# Reshaping a minibinder for a DUF1934 protein

The target was a DUF1934 domain-containing protein from Oenococcus.

Target sequence: MTKEFKTPINIEITSDVDRAGDKENVHQQAQGSLLFNEDHSYTILYDMAGDLVRLEIAPEKTRTVYFGHNGKTVMVYDEMMDQAKSTYMSDYGAMDMLVKTASVDFDQVDGQGMLHIKYELFQNEASLGKFDLTLQFVPTVSTID

Starting minibinder: HPMTKKEEFIELLKKMKETPIEERKKKVDEFANEIEKEDDPDNDPLLDIINFIQQIFSIDSDDQIDALIKLLQ

Folding the sequences together gives this model.
């Protein structure tokens, strides 16, 4: 029997961005869901100020695909590819980018865990910056009293 | 004929080539705040691009600014 599940979660997102020594730290909070799928992949869904985000975490956990901006942006984080094509799709047109992924790490126990992605983003051979993204999650409803 | 918010943003991007790099993000943030205060849904596509700039894309080089102008036109 498959152990598929869907758990509501609280999410904290930290992004450290380094653009040639100019560093920023961004912290965001959201609510969403963690799904464990029949193929042993995970899906994280959350709403960020009306922006529906979907993260698909492959079973081997070295690959994550991000669908943001209500599905208009696709980011591919894959440790096994030298560079992955990613796309920002706007109402005015598309912009292609390349992602060089240093690491993708995912772990969860009982609906609590972390997704950690380190990558560099390029457009026309120019670096857009180095990103260190951490998405931490806990179940919204505690089973421990 | 008043300029649209998209036309205003394109002009801001053009001026940004002459703006010190450390001030560019602030000017984009100020523009975003003005549009958000208007609460006009016709500006939603423009706000999506501004969020893309604020979170993912860069405006540090003239080539990056030109890529954004080309996208908007």
């Amino acid at each position: 029997m498959t152990k598929e599940f869907k758990t509501p979660i609280n999410i904290e997102i930290t992004s450290d961005v380094d653009r040639a020594g100019d560093k920023e730290n961004v912290h965001q909070q959201a609510q969403g869901s963690l799904l464990f799928n029949e193929d042993h992949s995970y899906t994280i869904l959350y709403d960020m100020a009306g922006d529906l985000v979907r993260l698909e975490i492959a079973p081997e956990k070295t690959r994550t695909v991000y669908f943001g901006h209500n599905g208009k942006t696709v980011m591919v984080y894959d440790e096994m590819m030298d560079q992955a094509k990613s796309t920002y799709m706007s109402d005015y047109g598309a912009m292609d980018m390349l992602v060089k992924t240093a690491s993708v790490d995912f772990d969860q126990v009982d609906g609590q865990g972390m997704l950690h992605i380190k990558y560099e983003l390029f457009q026309n051979e120019a670096s857009l910056g180095k990103f260190d993204l951490t998405l931490q999650f806990v179940p919204t409803v505690s089973t421990i009293d | 004929h008043p300029m649209t918010k998209k036309e205003e943003f394109i002009e801001l991007l053009k001026k940004m080539k002459e703006t010190p790099i450390e001030e560019r993000k602030k000017k984009v943030d100020e523009f975003a705040n003005e549009i958000e205060k208007e609460d006009d849904p016709d500006n939603d596509p423009l706000l999506d691009i501004i969020n893309f700039i604020q979170q993912i894309f860069s405006i540090d080089s003239d080539d990056q600014i030109d890529a954004l102008i080309k996208l908007l036109q």

All structures and binding effects described here were computed, not measured.

## The binder's helices and loop

Step 1 made two swaps in the binder, Asp48Val in helix 3 and Gln64Thr in helix 4. The starting design, the first baseline, could not be placed reliably on the target, so none of its residues had assignable contacts. Predicted affinity worsened. The variant's placement was also uncertain, leaving no structural explanation.

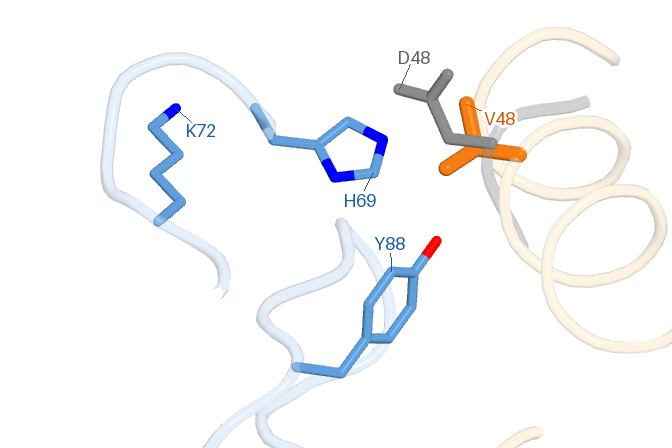
Asp48Val near target His69, Lys72 and Tyr88, with the old side chain in gray, the new one in orange and target residues in blue. Throughout, dashed lines are the polar contacts of just the one model drawn; a bond that most other predictions lack is treated as absent in the text.

Step 2 returned to the start and tried Ile49Tyr in helix 3 with Leu71Tyr in helix 4. Modelled binding was impaired. No clear binding mode emerged, though tyrosine may have been too bulky or polar for one of these aliphatic positions.

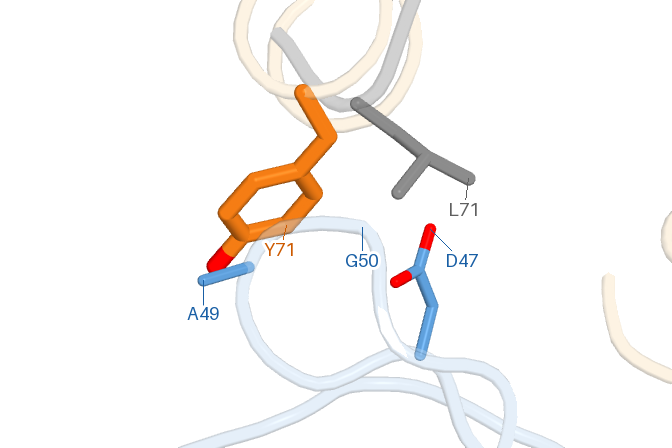
Leu71Tyr near target Asp47, Ala49 and Gly50, with the old binder overlaid on the new pose.

Step 3 changed two hydrophobic residues in helix 3. With Leu46Tyr and Phe52Asn, the binder was predicted to bind less tightly. Its position stayed unresolved, but trading a phenyl ring for a small amide could have removed useful nonpolar surface.

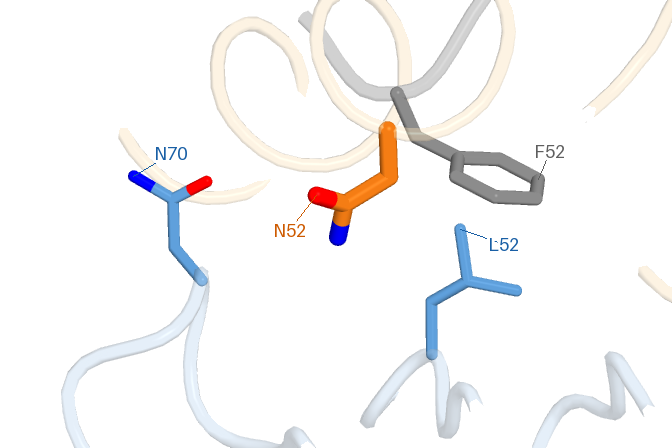
Phe52Asn near target Leu52 and Asn70, with the old binder overlaid on the new pose.

Step 4 paired Asp48Phe with Phe57Asp, in the loop between helices 3 and 4, so that an acid and an aromatic ring traded places. Computed affinity fell. There were no trustworthy contacts to say why.

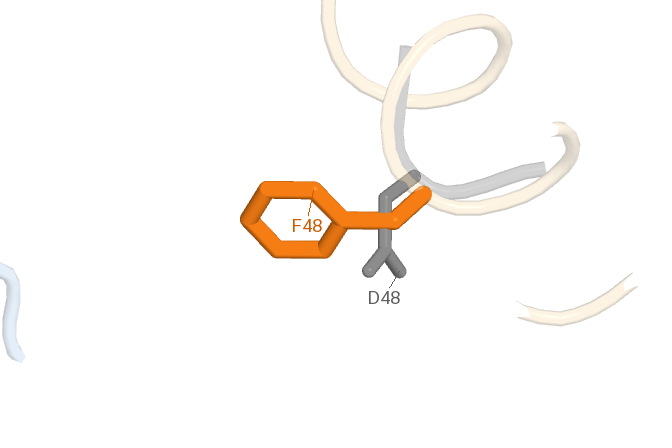
Asp48Phe, with the old binder overlaid on the new pose and no target residue near enough to draw.

Step 5 combined Asn51Lys in helix 3 with Ile56Val and Phe57Leu in the loop. Predicted binding was roughly preserved, and the swaps were not kept. Both loop positions remained hydrophobic, which may have limited the effect, but the binder still lacked a definite placement.

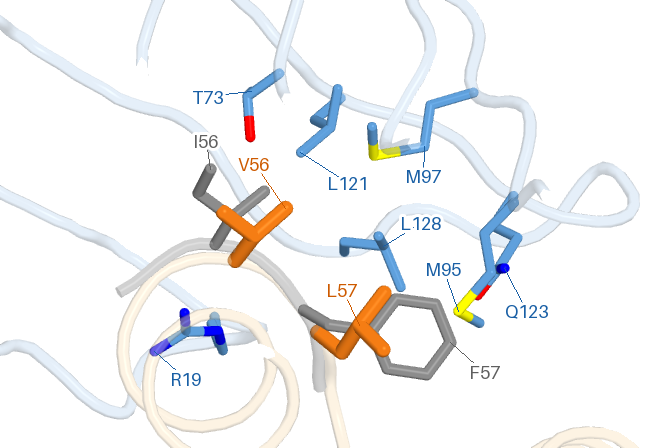
Phe57Leu and Ile56Val among target residues including Arg19, Met95, Met97 and Leu121.

Step 6 tried Lys6Val in helix 1 and Leu46Trp, removing a charge and adding a large ring. The binder was expected to hold the target less tightly. With no dependable model of the complex, the cause remained open.

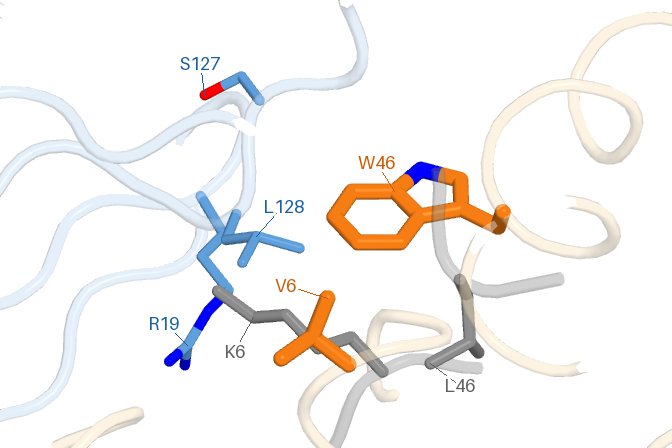
Leu46Trp and Lys6Val with target Arg19, Ser127 and Leu128, the old binder overlaid on the new pose.

Step 7 brought in Leu46Pro and the loop swap Ser58Gln. Affinity worsened in the prediction. Contacts were again unassignable, although proline, which lacks a backbone NH, might have disturbed helix 3.

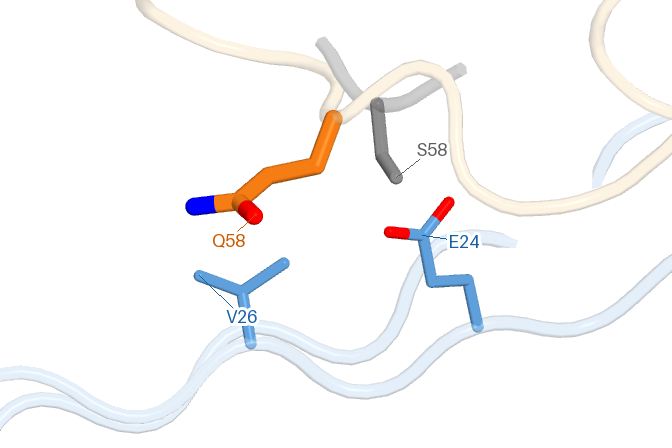
Ser58Gln near target Glu24 and Val26, with the old binder overlaid on the new pose.

Step 8 made two conservative swaps in the still unplaced starting design, Ile49Leu in helix 3 and Asp60Glu in the loop. Modelled binding improved, and this became the baseline.

The binder now had a credible position, with its Leu49 against target Tyr92. Leucine suits a helix better than the beta-branched isoleucine and may have fitted that ring more easily. Binder Glu60 lay near target Asp22, a pairing of like charges with no obvious benefit. Neither swap was tested alone.

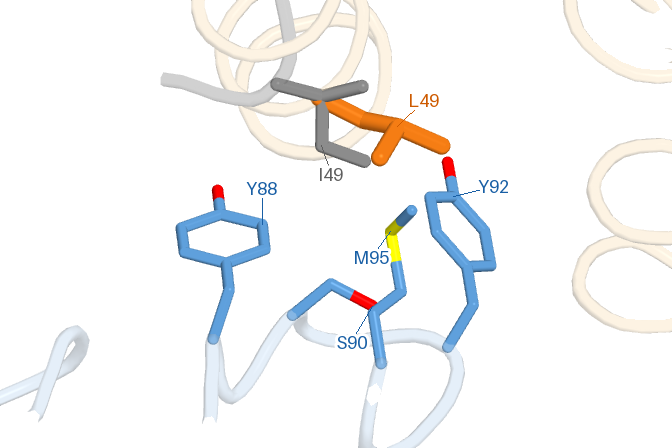
Ile49Leu beside target Tyr88, Ser90, Tyr92 and Met95.

## Along the target's strands and loops

Step 9 revisited Asn51Lys, this time with Gln55Phe. Binder Asn51 had no consistent partner, while Gln55 made a backbone hydrogen bond to target Arg19. With these swaps, the binder was predicted to bind more tightly, and both were carried forward.

Lys51 found no lasting contact either, but Phe55 rested on target Val26. Binder Phe57 picked up a backbone hydrogen bond to Arg19, while Leu71 lost touch with target Met95. The loop plausibly benefited from adding hydrophobic contact while staying tied to the Arg19 strand.

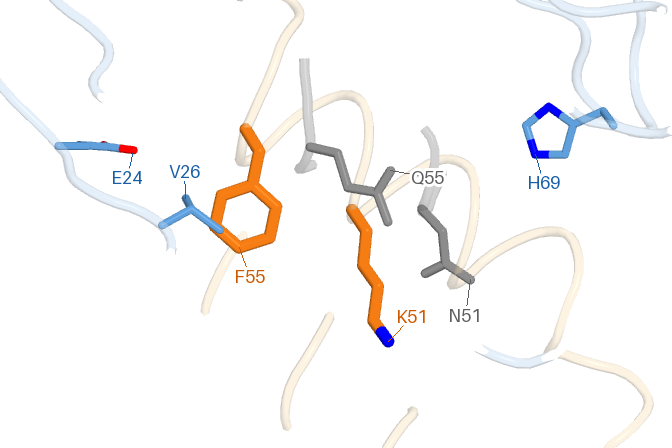
Gln55Phe and Asn51Lys with target Glu24, Val26 and His69.

Step 10 tried Phe52Met and Ser58Ile. Binder Phe52 had nestled against target Tyr88, Met95 and Met97, and Ser58 against target Leu128. Predicted affinity dropped sharply, and the baseline stood.

The binder could no longer be placed with confidence. A flat, rigid ring probably suited that aromatic and sulfur-rich patch better than flexible methionine, though a branched residue at 58 could also have strained the loop.

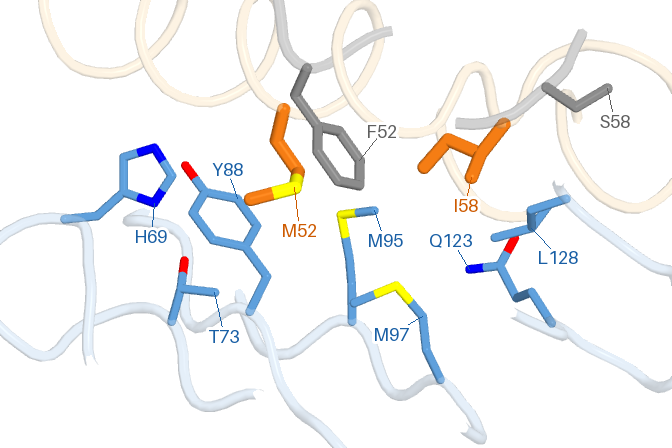
Phe52Met and Ser58Ile with target residues including Tyr88, Met95, Met97 and Leu128.

Step 11 combined Ile56Val with Leu71Arg. Binder Ile56 had a backbone hydrogen bond to target Arg19, and Leu71 lay over target Tyr92 and Gly93. Computed binding was severely impaired, so both swaps were dropped.

Again the complex lost its defined arrangement. Putting a charge on a largely nonpolar contact seemed the likelier cause, but the valine could not be ruled out.

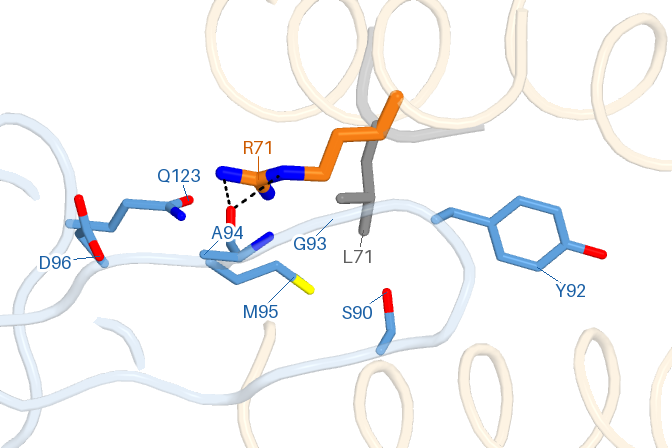
Leu71Arg near target residues including Tyr92, Gly93 and Met95.

Step 12 made Pro45Asp and Gln64Leu. Binder Pro45 had touched target Asp91 and Tyr92, and Gln64 had touched target Leu128. The variant was predicted to bind less tightly and was set aside.

Both new residues kept those neighbors, which put Asp45 beside the negative charge of Asp91. Binder Asp48 gained a salt bridge to target Lys72, but other contacts went, including that of Phe52 with target Met95. Repulsion between the acids may have outweighed the gains.

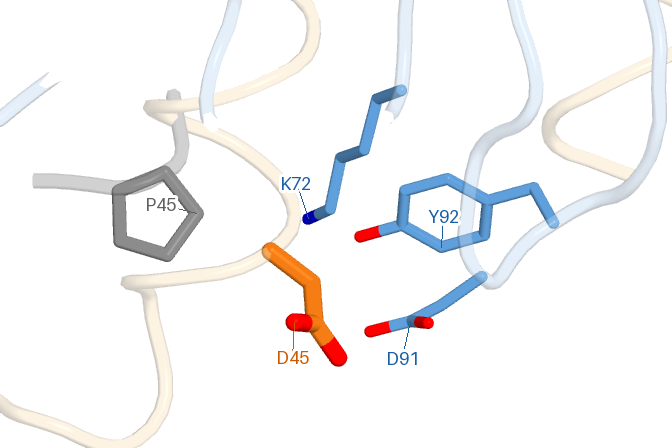
Pro45Asp beside target Lys72, Asp91 and Tyr92.

## Around the binder's loop

Step 13 introduced Ile56Tyr, Ser58Tyr and Leu71Met. In the baseline, Ile56 had its backbone bond to target Arg19, Ser58 met target Leu128, and Leu71 covered target Tyr92 and Gly93. Expected affinity worsened, and nothing was kept.

Tyr56 reached target Leu121 and Phe131. Tyr58 touched target Met95 and hydrogen-bonded to target Gln123, and Met71 added Met95 to the old contacts. However, binder Phe57 lost both Met95 and its backbone bond to Arg19. The larger side chains may have made their contacts at a neighbor's expense.

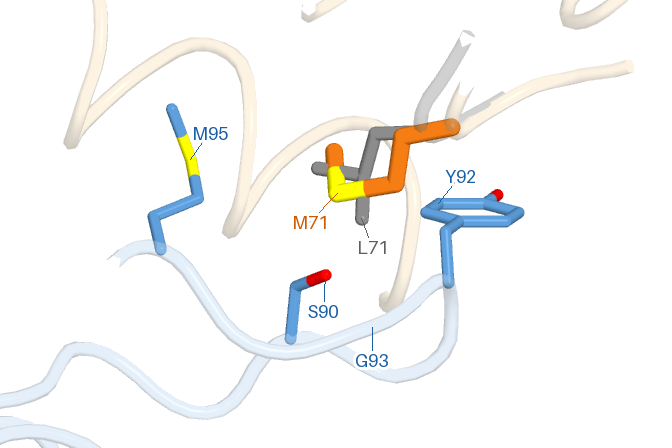
Leu71Met near target Ser90, Tyr92, Gly93 and Met95, with the old binder overlaid on the new pose.

Step 14 paired Lys25Asn in helix 2 with Ile56Phe. Binder Lys25 had leaned on target Glu24, and Ile56 still had its bond to Arg19. Modelled binding was impaired, leaving the baseline unchanged.

The binder shifted, with Asn25 hydrogen-bonding to Glu24 and Phe56 lying against target Tyr66, His69, Thr73 and Met75. Binder Phe55 left target Val26. As with tyrosine, a large ring at 56 may have fitted poorly, although removing a positive charge near Glu24 could also have mattered.

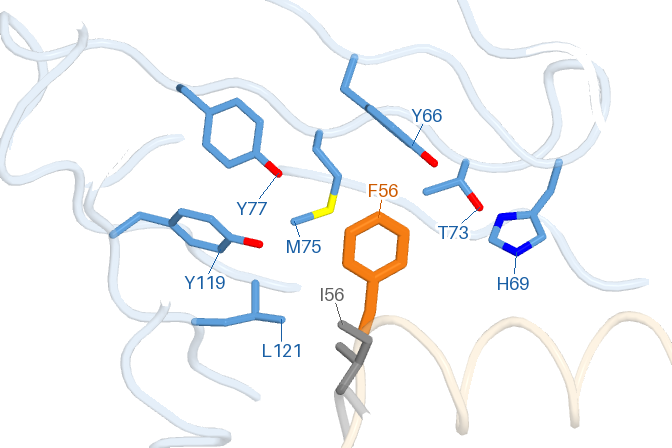
Ile56Phe among target residues including Tyr66, His69, Thr73 and Met75.

Step 15 tried Ile56Pro and Gln64Ala, replacing residues that contacted target Arg19 and Leu128, respectively. The binder was predicted to bind more tightly, making this the new baseline.

In a shifted pose, Pro56 sat against target Tyr66, Thr73 and Met75 and made a backbone hydrogen bond to target Tyr119. Ala64 stayed on Leu128. Binder Asp48 formed a salt bridge with target Lys72, and Lys51 hydrogen-bonded to target Ala49 and His69, while the Leu49 contact with target Tyr92 and the Phe57 bond to Arg19 were among those lost. Proline may have stiffened the loop in a useful shape, and alanine may have steadied helix 4.

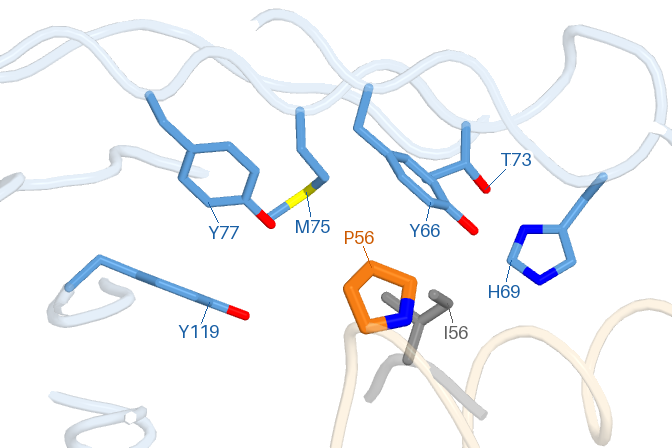
Ile56Pro near target Tyr66, Thr73, Met75 and Tyr119, with the old binder overlaid on the new pose.

Step 16 combined Ser58Gly, Ser61Asn and Asp63Glu. Binder Ser58 now lay against target Phe131 and Ser61 against target Arg19, while Asp63 only grazed target Ala126, Ser127 and Leu128. Computed binding improved, and all three swaps were kept.

Gly58 just brushed Arg19, Asn61 hydrogen-bonded to the Ser127 backbone, and Glu63 settled on Ala126. Binder Leu49 regained target Tyr92, Phe55 reached Phe131, and Pro56 made a backbone bond to Arg19, though Lys51 lost its hydrogen bonds. Glycine may have let the loop turn more comfortably, but its share could not be separated from that of the other swaps.

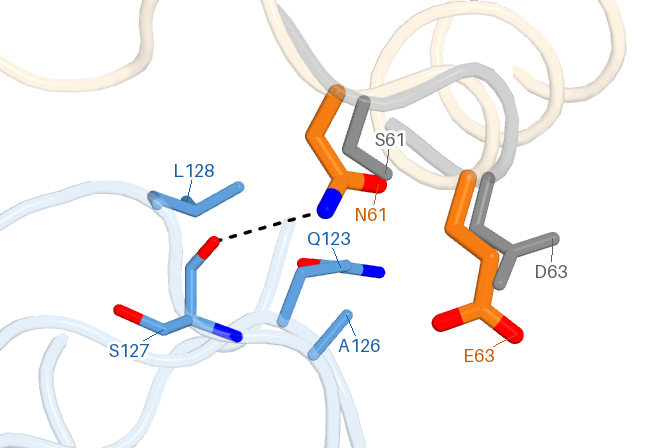
Ser61Asn and Asp63Glu with target Gln123, Ala126, Ser127 and Leu128, the old binder overlaid on the new pose.

## The whole interface

The design from step 16 was the best overall, with a confidently modelled interface and far better predicted binding than the start. It carried Ile49Leu, Asn51Lys, Gln55Phe, Ile56Pro, Ser58Gly, Asp60Glu, Ser61Asn, Asp63Glu and Gln64Ala.

Final sequence: HPMTKKEEFIELLKKMKETPIEERKKKVDEFANEIEKEDDPDNDPLLDLIKFIQFPFGIENDEAIDALIKLLQ

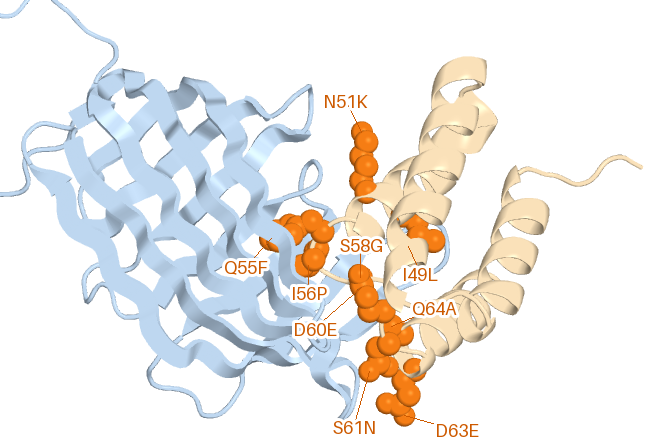
The final complex, with the target in pale blue, the binder in pale orange and side chains changed from the start as orange spheres.

Because swaps always came in groups, the preferences at single positions are inferences. The predictions favored nonpolar cover for the target's Tyr88, Tyr92, Met95 and Met97, supplied by proline at binder position 45, leucines at 49 and 71, and phenylalanines at 52 and 57. In the loop, they favored an aromatic ring at 55 against target Phe131 and Leu133, a compact proline at 56 against target Met75, Leu121 and Phe131, and glycine at 58. Helix 4 did best with a small residue at 64.

Polar contacts framed this patch. Backbone hydrogen bonds linked binder 46 to target Tyr92, 48 and 49 to target Tyr88, and 56 and 57 to target Arg19. The favored design had acids at 48 and 60 for target Lys72 and Arg19, and an amide at 61 for the backbone of target Ser127.

The predictions disfavored designs with an acid at binder 45 beside target Asp91, large rings at 49 or 56, residues bigger than serine at 58, or replacements for Leu46, Asp48, Phe52 or Leu71. The steepest predicted losses came in variants that gave up the ring at 52 for methionine or put a charge at 71.